# Mutating a minibinder against a DUF1573 domain-containing protein

The target is a DUF1573 domain-containing protein from Bacteroidota.

Target sequence: MKSVLLALVLSLFTFNSNAQNKIGEITFDKDIIDYGNISTADSGVRTFTFTNTGDAPLTISKVKTSCGCTVPNYEKAAIMPGETGEIEVKYDTKRKGKFSKTLMVTSNASNKNVQLKIKGHITTDAVAINQ

Starting binder: SLLDDIIEVIFEVIIIQLIQMIAQQIERVLRIKRILKEKKGKMSKEMERKIKKILRKRIRELRRTIRSLRIWIRKYIEHLRRRNQ

Predicted structure:
């Protein structure tokens, strides 16, 4: 009786364990990009780099931004374990002044939602502001 | 008694689950170590630091699970001794 009960429970656990062990994990090297002091003529394009530190294919399902002034571009194909991917962000540099904007990256990773941030200060001249 | 048999099976199931968890956690630790080895010198310092932080987290999880296994094995041995008295 006891051996049969133990064997039955063990078979259920071993079967389920194989199905549950593989998941992606998204790891960014930087979660904040500071553009610094730039002019309206400078590039608003910056890139967030990440690695799939998990054990299953990683897919980004969406990147939400806090306004239309921040336009993300990212690869729709799966990123394999150990490989790197990128999320490109373009800020509208015609918008003068200080900015601080967030991006929410949603994926099938164990850390489903990751917040990224961009910040900076845009002026009409390429004048270095003393920090 | 039947109750003692049920309790003994519960201990055995818990111990087997912990052993399976440890095996999975070891695989995760080894995978992170492989990434650090294969990508050495090819990743930014920020990325390397983040991945090492993940490695430390996975090792802490493994240590906690091993500690839990030791506690449950001790409880199981005590239960078996009480049954034989």
């Amino acid at each position: 009786m006891k051996s049969v009960l133990l064997a039955l429970v063990l078979s259920l656990f071993t079967f389920n364990s194989n199905a549950q062990n593989k998941i992606g994990e998204i790891t960014f090297d930087k979660d904040i990009i500071d553009y610094g002091n730039i002019s309206t003529a400078d590039s608003g394009v910056r890139t967030f780099t990440f690695t799939n530190t998990g054990d299953a294919p990683l897919t980004i399902s969406k990147v939400k931004t806090s306004c239309g002034c921040t336009v993300p571009n990212y690869e729709k194909a799966a990123i394999m374990p150990g490989e790197t991917g990128e999320i490109e962000v373009k800020y509208d540099t015609k918008r003068k002044g200080k900015f601080s904007k967030t991006l929410m990256v949603t994926s099938n990773a164990s850390n489903k939602n990751v917040q990224l941030k961009i910040k900076g200060h845009i002026t009409t001249d390429a004048v270095a502001i003393n920090q | 008694s039947l109750l003692d048999d049920i309790i003994e099976v519960i201990f055995e199931v818990i111990i087997i689950q912990l052993i399976q968890m440890i095996a999975q956690q070891i695989e995760r630790v080894l995978r992170i170590k492989r990434i650090l080895k294969e990508k050495k010198g090819k990743m930014s310092k920020e990325m390397e630091r983040k991945i090492k932080k993940i490695l430390r987290k996975r090792i802490r999880e493994l240590r906690r699970t091993i500690r839990s296994l030791r506690i449950w094995i001790r409880k199981y041995i005590e239960h078996l001794r009480r049954r034989n008295q």

Every structure and binding outcome here comes from computation rather than experiment.

## F11L/K39R/E61D/R70K

The binder's Lys39, in helix 1, makes a hydrogen bond to the backbone of target Gly82 and a salt bridge with target Glu83. The other three mutated residues have no steady contact with the target. F11L/K39R/E61D/R70K is probably a better binder, by prediction, and becomes the best design so far.

The new Arg39 only grazes target Gly82 and Thr84, and the other three positions still make no contact. Elsewhere, binder Arg58 gains a hydrogen bond to the backbone of target Thr53. That bond may help, but no single mutation can take the credit.

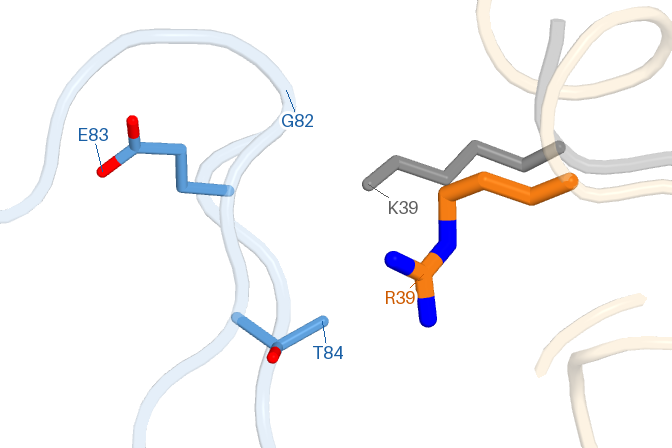
K39R near target Gly82, Glu83 and Thr84, with the old side chain in gray, the new one in orange and the target's residues in blue. In every panel, a dashed line is a polar contact in that particular model; some don't hold up in repeat predictions, and the text doesn't count them.

## I54F

Binder Ile54, in helix 2, rests against target Thr27 and Thr53. When you put I54F into the binder, predicted affinity falls sharply. The complex has no reliable modelled arrangement, so the new contacts are unknown. The larger ring may fit poorly with the binder seated as it is here.

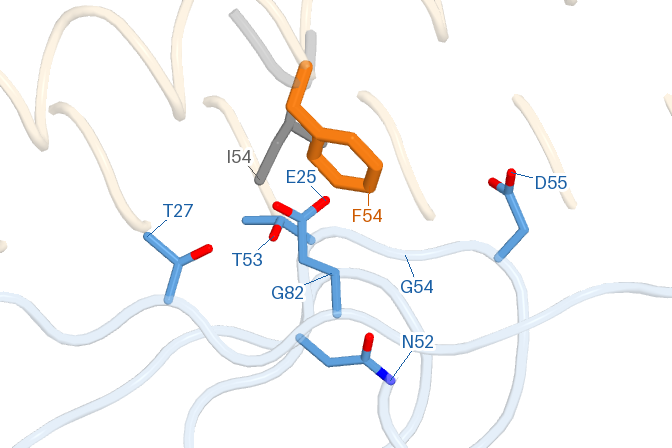
I54F with target Glu25, Thr27 and Thr53 among the surrounding residues.

## E8Q/R28L/M47W/I54N

In helix 1, binder Glu8 and Arg28 form salt bridges with target Lys2 and Asp55, respectively. In helix 2, Met47 lies against target Asp29, Phe50 and Thr51, and Ile54 against target Thr27 and Thr53. The computed verdict on this design is that it strongly destabilizes binding.

The binder cannot be placed with confidence. Removing two charges, enlarging one packed side chain and making another polar could each do harm.

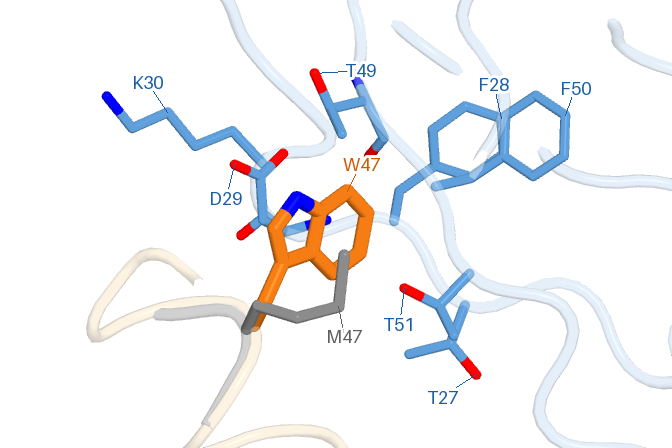
M47W, overlaid on the earlier pose, near target Phe28, Asp29, Phe50 and Thr51.

## I51L/I54F

Binder Ile51 and Ile54 sit a turn apart in helix 2. Both touch target Thr53, and Ile54 also reaches Thr27. With I51L/I54F, the modelled complex seems much more loosely bound. Its geometry is uncertain, and leucine at 51 evidently does not rescue phenylalanine at 54.

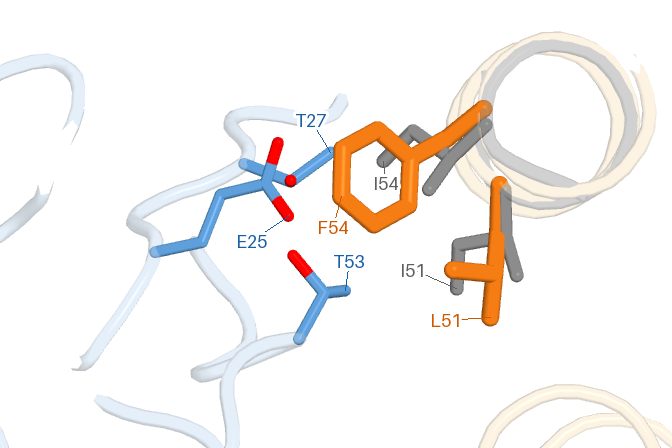
I51L/I54F, overlaid on the earlier pose, beside target Glu25, Thr27 and Thr53.

## E46R

Binder Glu46, in helix 2, lies against target Asp29. Compared with the best design so far, E46R is predicted to be about equivalent, and it is not kept.

A positive charge might seem suited to an aspartate neighbor, but Arg46 only brushes target Asp29 and Lys30 and forms no salt bridge. Binder Met47 also loses contact with target Phe50, and Ile54 with target Thr27.

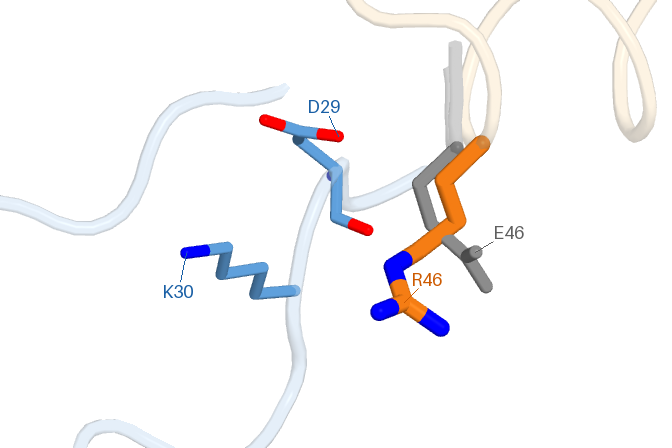
E46R beside target Asp29 and Lys30.

## I51W

This mutation replaces binder Ile51, which leans on target Thr53, with tryptophan. Binding-wise, the I51W variant is predicted to be severely impaired. No dependable complex emerges, plausibly because the double ring is too bulky for the space.

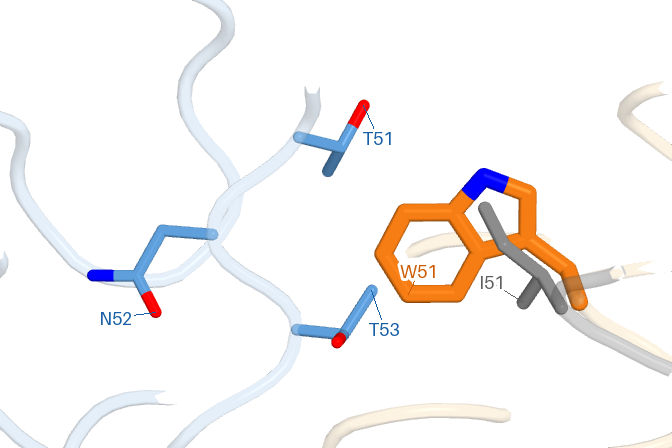
I51W, overlaid on the earlier pose, near target Thr51, Asn52 and Thr53.

## E12D/R39Y/E46L/I54V

Binder Glu12, in helix 1, forms a salt bridge with target Lys2, while Arg39 grazes target Gly82 and Thr84. Binder Glu46 touches target Asp29, and Ile54 touches target Thr27 and Thr53. The prediction marks this design as probably a far worse binder.

Its placement is unresolved. Aspartate and valine are shorter than the residues they replace and may fall short of their partners, though the other two mutations could matter as much.

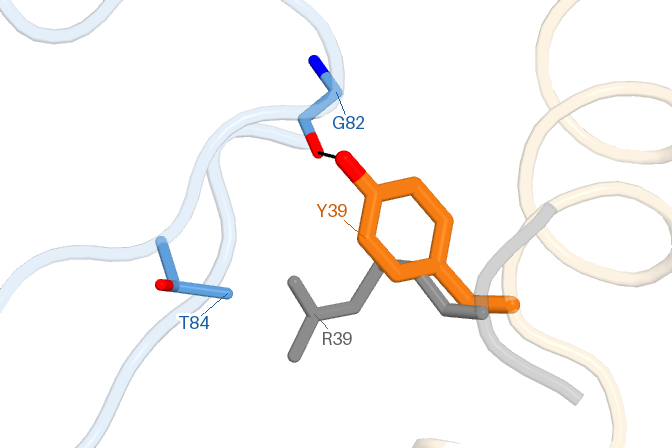
R39Y near target Gly82 and Thr84.

## D61E/K70R

These mutations restore two starting residues in helix 2, where neither Asp61 nor Lys70 steadily touches the target. When you put them back into the binder, computed affinity falls.

The restored residues make no contact either, yet binder Arg58 loses its hydrogen bond to the backbone of target Thr53. This suggests that Asp61, Lys70 or both help indirectly, perhaps by positioning Arg58. Both stay.

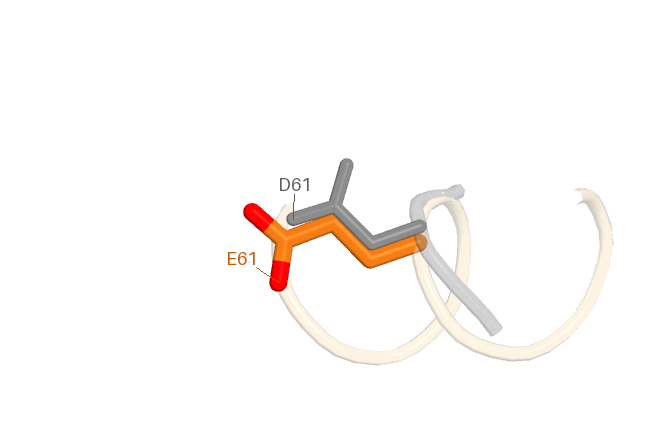
D61E, with no target residue close enough to be drawn.

## S1D

Ser1, at the binder's N-terminus, has no lasting contact with the target. The predicted verdict on S1D is neutral for binding. Asp1 finds no partner either, which probably explains the result, and serine is retained.

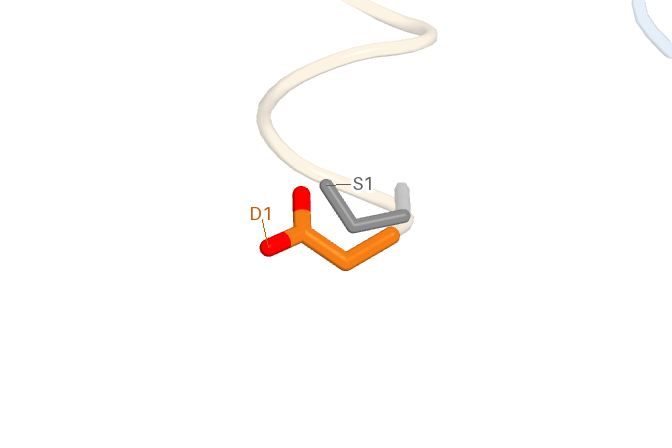
S1D, with no target residue near enough to show.

## Q17F/R28Q/R39P/I51V

Binder Gln17, in helix 1, rests on target Phe13, and Arg28 pairs with target Asp55. Binder Arg39 skims target Gly82 and Thr84, and Ile51 touches target Thr53. With these four mutations, the complex seems more loosely bound in the prediction.

The new contacts cannot be read reliably. Glutamine cannot keep the salt bridge and proline tends to disrupt helices, but neither effect is isolated here.

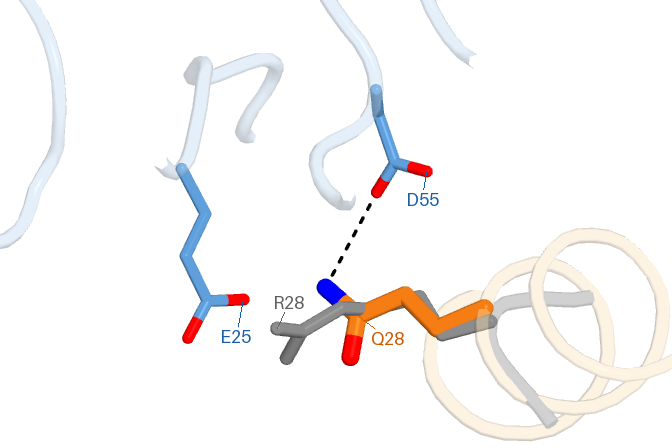
R28Q near target Glu25 and Asp55.

## E27K/I54F

Binder Glu27, in helix 1, has no steady target contact, while Ile54 sits against target Thr27 and Thr53. Against the best design so far, E27K/I54F is predicted to be stronger, and both mutations are carried forward.

The binder shifts, and Phe54 now lies across target Ile23, Glu25 and Thr53. Binder Arg28 gains contact with target Ile23, Arg31 with Pro81, and Ile35 with Thr51. In exchange, binder Arg31 and Ile32 leave target Asp55 and Thr53, respectively, and binder Ser44 loses a hydrogen bond to target Asp29.

Since I54F alone fares badly, the ring appears to need Lys27, although that residue makes no steady contact itself. The charge reversal may favor a pose that has room for phenylalanine. E27K is not tested alone.

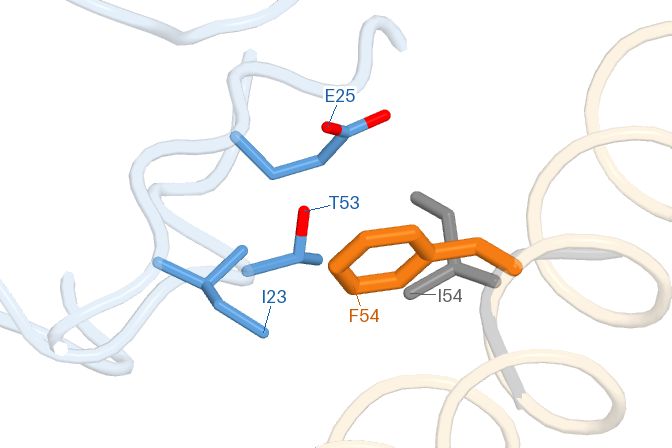
I54F, with the old binder overlaid on the new pose, beside target Ile23, Glu25 and Thr53.

## Q17Y/K42Y/S44R/F54H

Binder Gln17 lightly touches target Phe13, Thr14 and Ser17, and Lys42, late in helix 1, grazes target Asp29 and Lys30. Ser44, in the binder's loop, shares a backbone-to-backbone hydrogen bond with target Asp29, and Phe54 covers target Ile23, Glu25 and Thr53. Binding-wise, this variant is expected to be greatly impaired.

No trustworthy arrangement is found. Histidine may be too polar to replace phenylalanine against target Ile23, but the other three mutations cloud that reading.

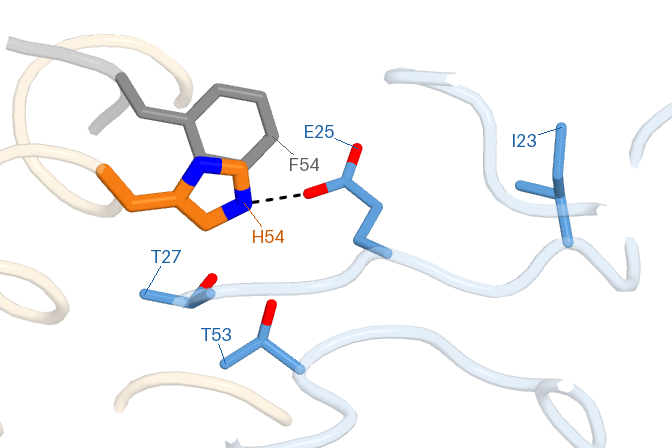
F54H near target Ile23, Glu25, Thr27 and Thr53.

## I35Y/M43Y

Binder Ile35, in helix 1, nestles against target Thr51, Thr53 and Gly82, while Met43, in the loop, touches target Asp29. I35Y/M43Y is probably a much worse binder, according to the calculation. The model settles on no clear complex, and either tyrosine ring could crowd its site.

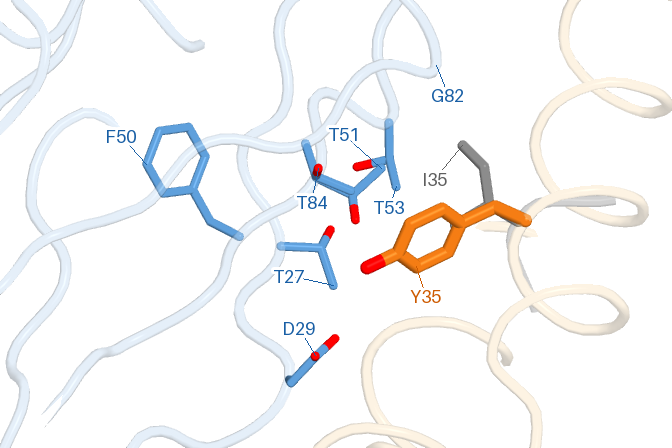
I35Y, overlaid on the earlier pose, near target Thr51, Thr53 and Gly82.

## E12R/V13S/R28L/R34E

All four positions are in helix 1. Binder Glu12 has no steady contact at this stage, Val13 touches target Leu10, and Arg34 skims target Gly82. Binder Arg28 hydrogen-bonds to the backbone of target Asn21, lies along Ile23 and forms a salt bridge with Asp55. When you put these mutations into the binder, predicted affinity drops steeply.

The resulting pose is uncertain. Leucine cannot make the polar interactions of Arg28, and serine offers target Leu10 little nonpolar surface, so both are plausible contributors.

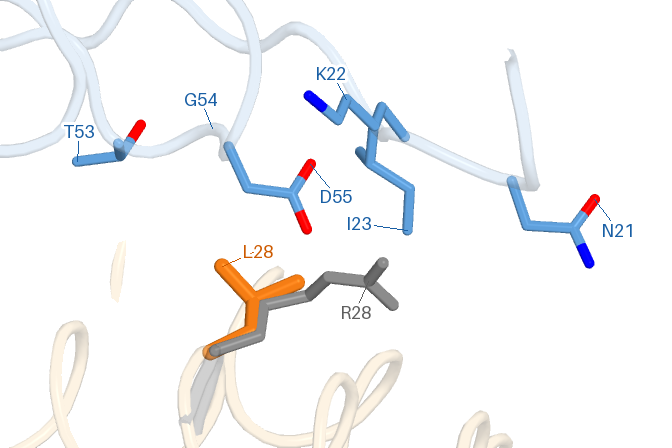
R28L, overlaid on the earlier pose, near target Asn21, Ile23 and Asp55.

## R28I/R31E

Binder Arg28 engages target Asn21, Ile23 and Asp55, and Arg31, a turn further along, rests on target Pro81. The computed verdict on R28I/R31E is that it is highly destabilizing for binding.

Again the binder has no assured position. The pair removes two positive charges and adds a negative one near target Asp55, which could turn attraction into repulsion.

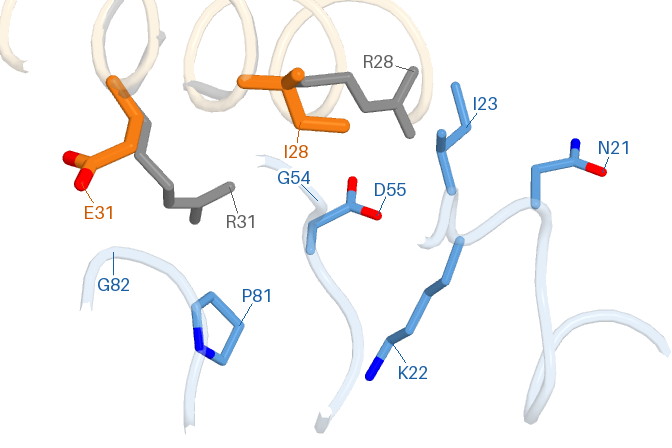
R28I/R31E, overlaid on the earlier pose, near target Asn21, Ile23, Asp55 and Pro81.

## F54N

Binder Phe54 spans target Ile23, Glu25 and Thr53. With F54N, the modelled complex seems far more loosely bound. No new contacts can be assigned, but this single mutation suggests that a small polar amide cannot replace the ring's broad nonpolar surface.

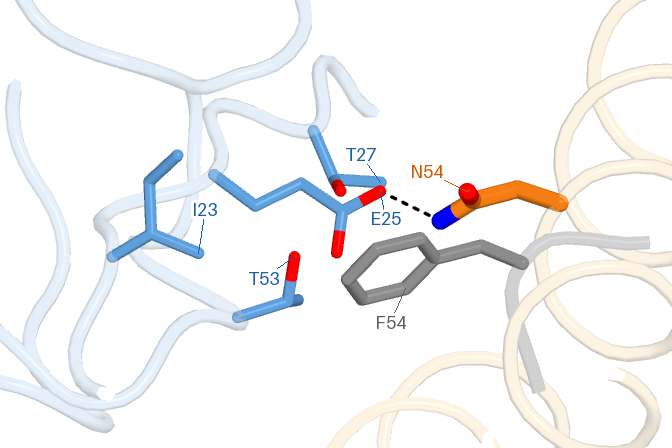
F54N near target Ile23, Glu25, Thr27 and Thr53.

## E46R with Lys27 and Phe54 in place

In the shifted pose, binder Glu46 sits close to target Asp31, another negative charge. Set against the best design so far, E46R is predicted to be stronger, and it is kept.

Arg46 forms a salt bridge with target Asp31. Binder Ile16, Met21 and Arg31 also gain contacts with target Leu10, Asn21 and Asp55, respectively. The same mutation is neutral earlier, probably because only the shifted pose lets it exchange a repulsion for a salt bridge.

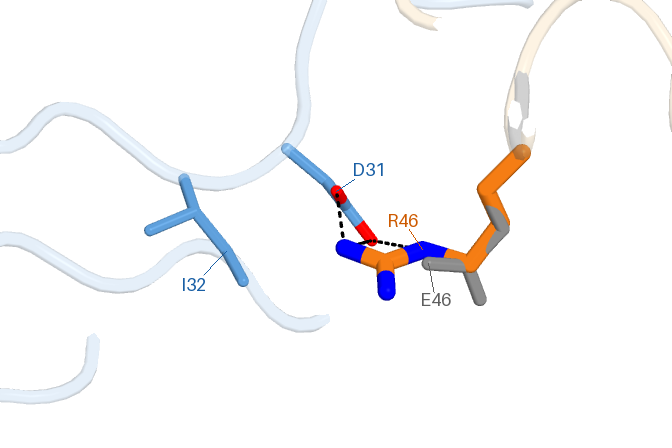
E46R beside target Asp31 and Ile32.

## What the predictions favor for this target

The best design overall carries F11L/E27K/K39R/E46R/I54F/E61D/R70K. It is predicted to bind far better than the starting binder, with a confidently modelled interface.

Final binder: SLLDDIIEVILEVIIIQLIQMIAQQIKRVLRIKRILKERKGKMSKRMERKIKKFLRKRIRDLRRTIRSLKIWIRKYIEHLRRRNQ

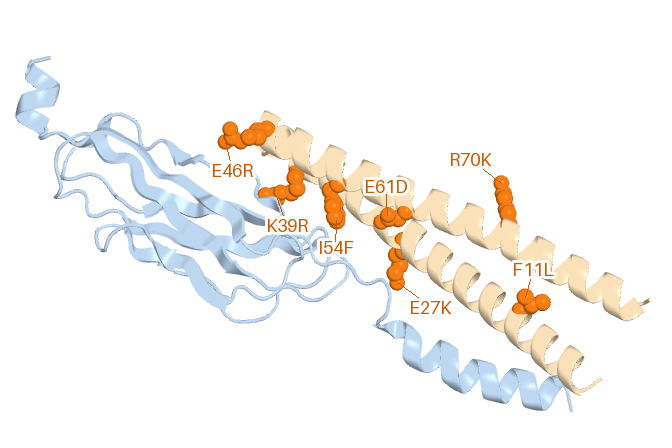
The whole final complex, with the target in pale blue, the binder in pale orange and the side chains that differ from the start as orange spheres.

The predictions favor positive side chains facing the target's aspartates. Binder Arg28 pairs with target Asp55, Arg39 with Asp29, and Arg46 with Asp31, although only the last is tested by a single mutation. Every design that replaces Arg28 fares worse, always with other mutations present.

Around target Thr53 and its neighbors, they favor nonpolar side chains of the right size: binder Ile35, Met47, Ile51 and Phe54, the last only together with Lys27. Asp61 and Lys70 are worth keeping as a pair, despite making no steady contact.

The final model also holds the target's N-terminal helix. Binder Glu8 and Glu12 pair with target Lys2, while Val9, Val13, Ile16 and Gln17 cover the stretch from target Leu5 to Phe13. None of these is tested alone.

The clearest things to avoid are tryptophan at binder position 51, asparagine at 54, and Phe54 without Lys27. Large rings at 35, 43 or 47 and a negative charge at 31 are also suspect, though they appear only in combinations.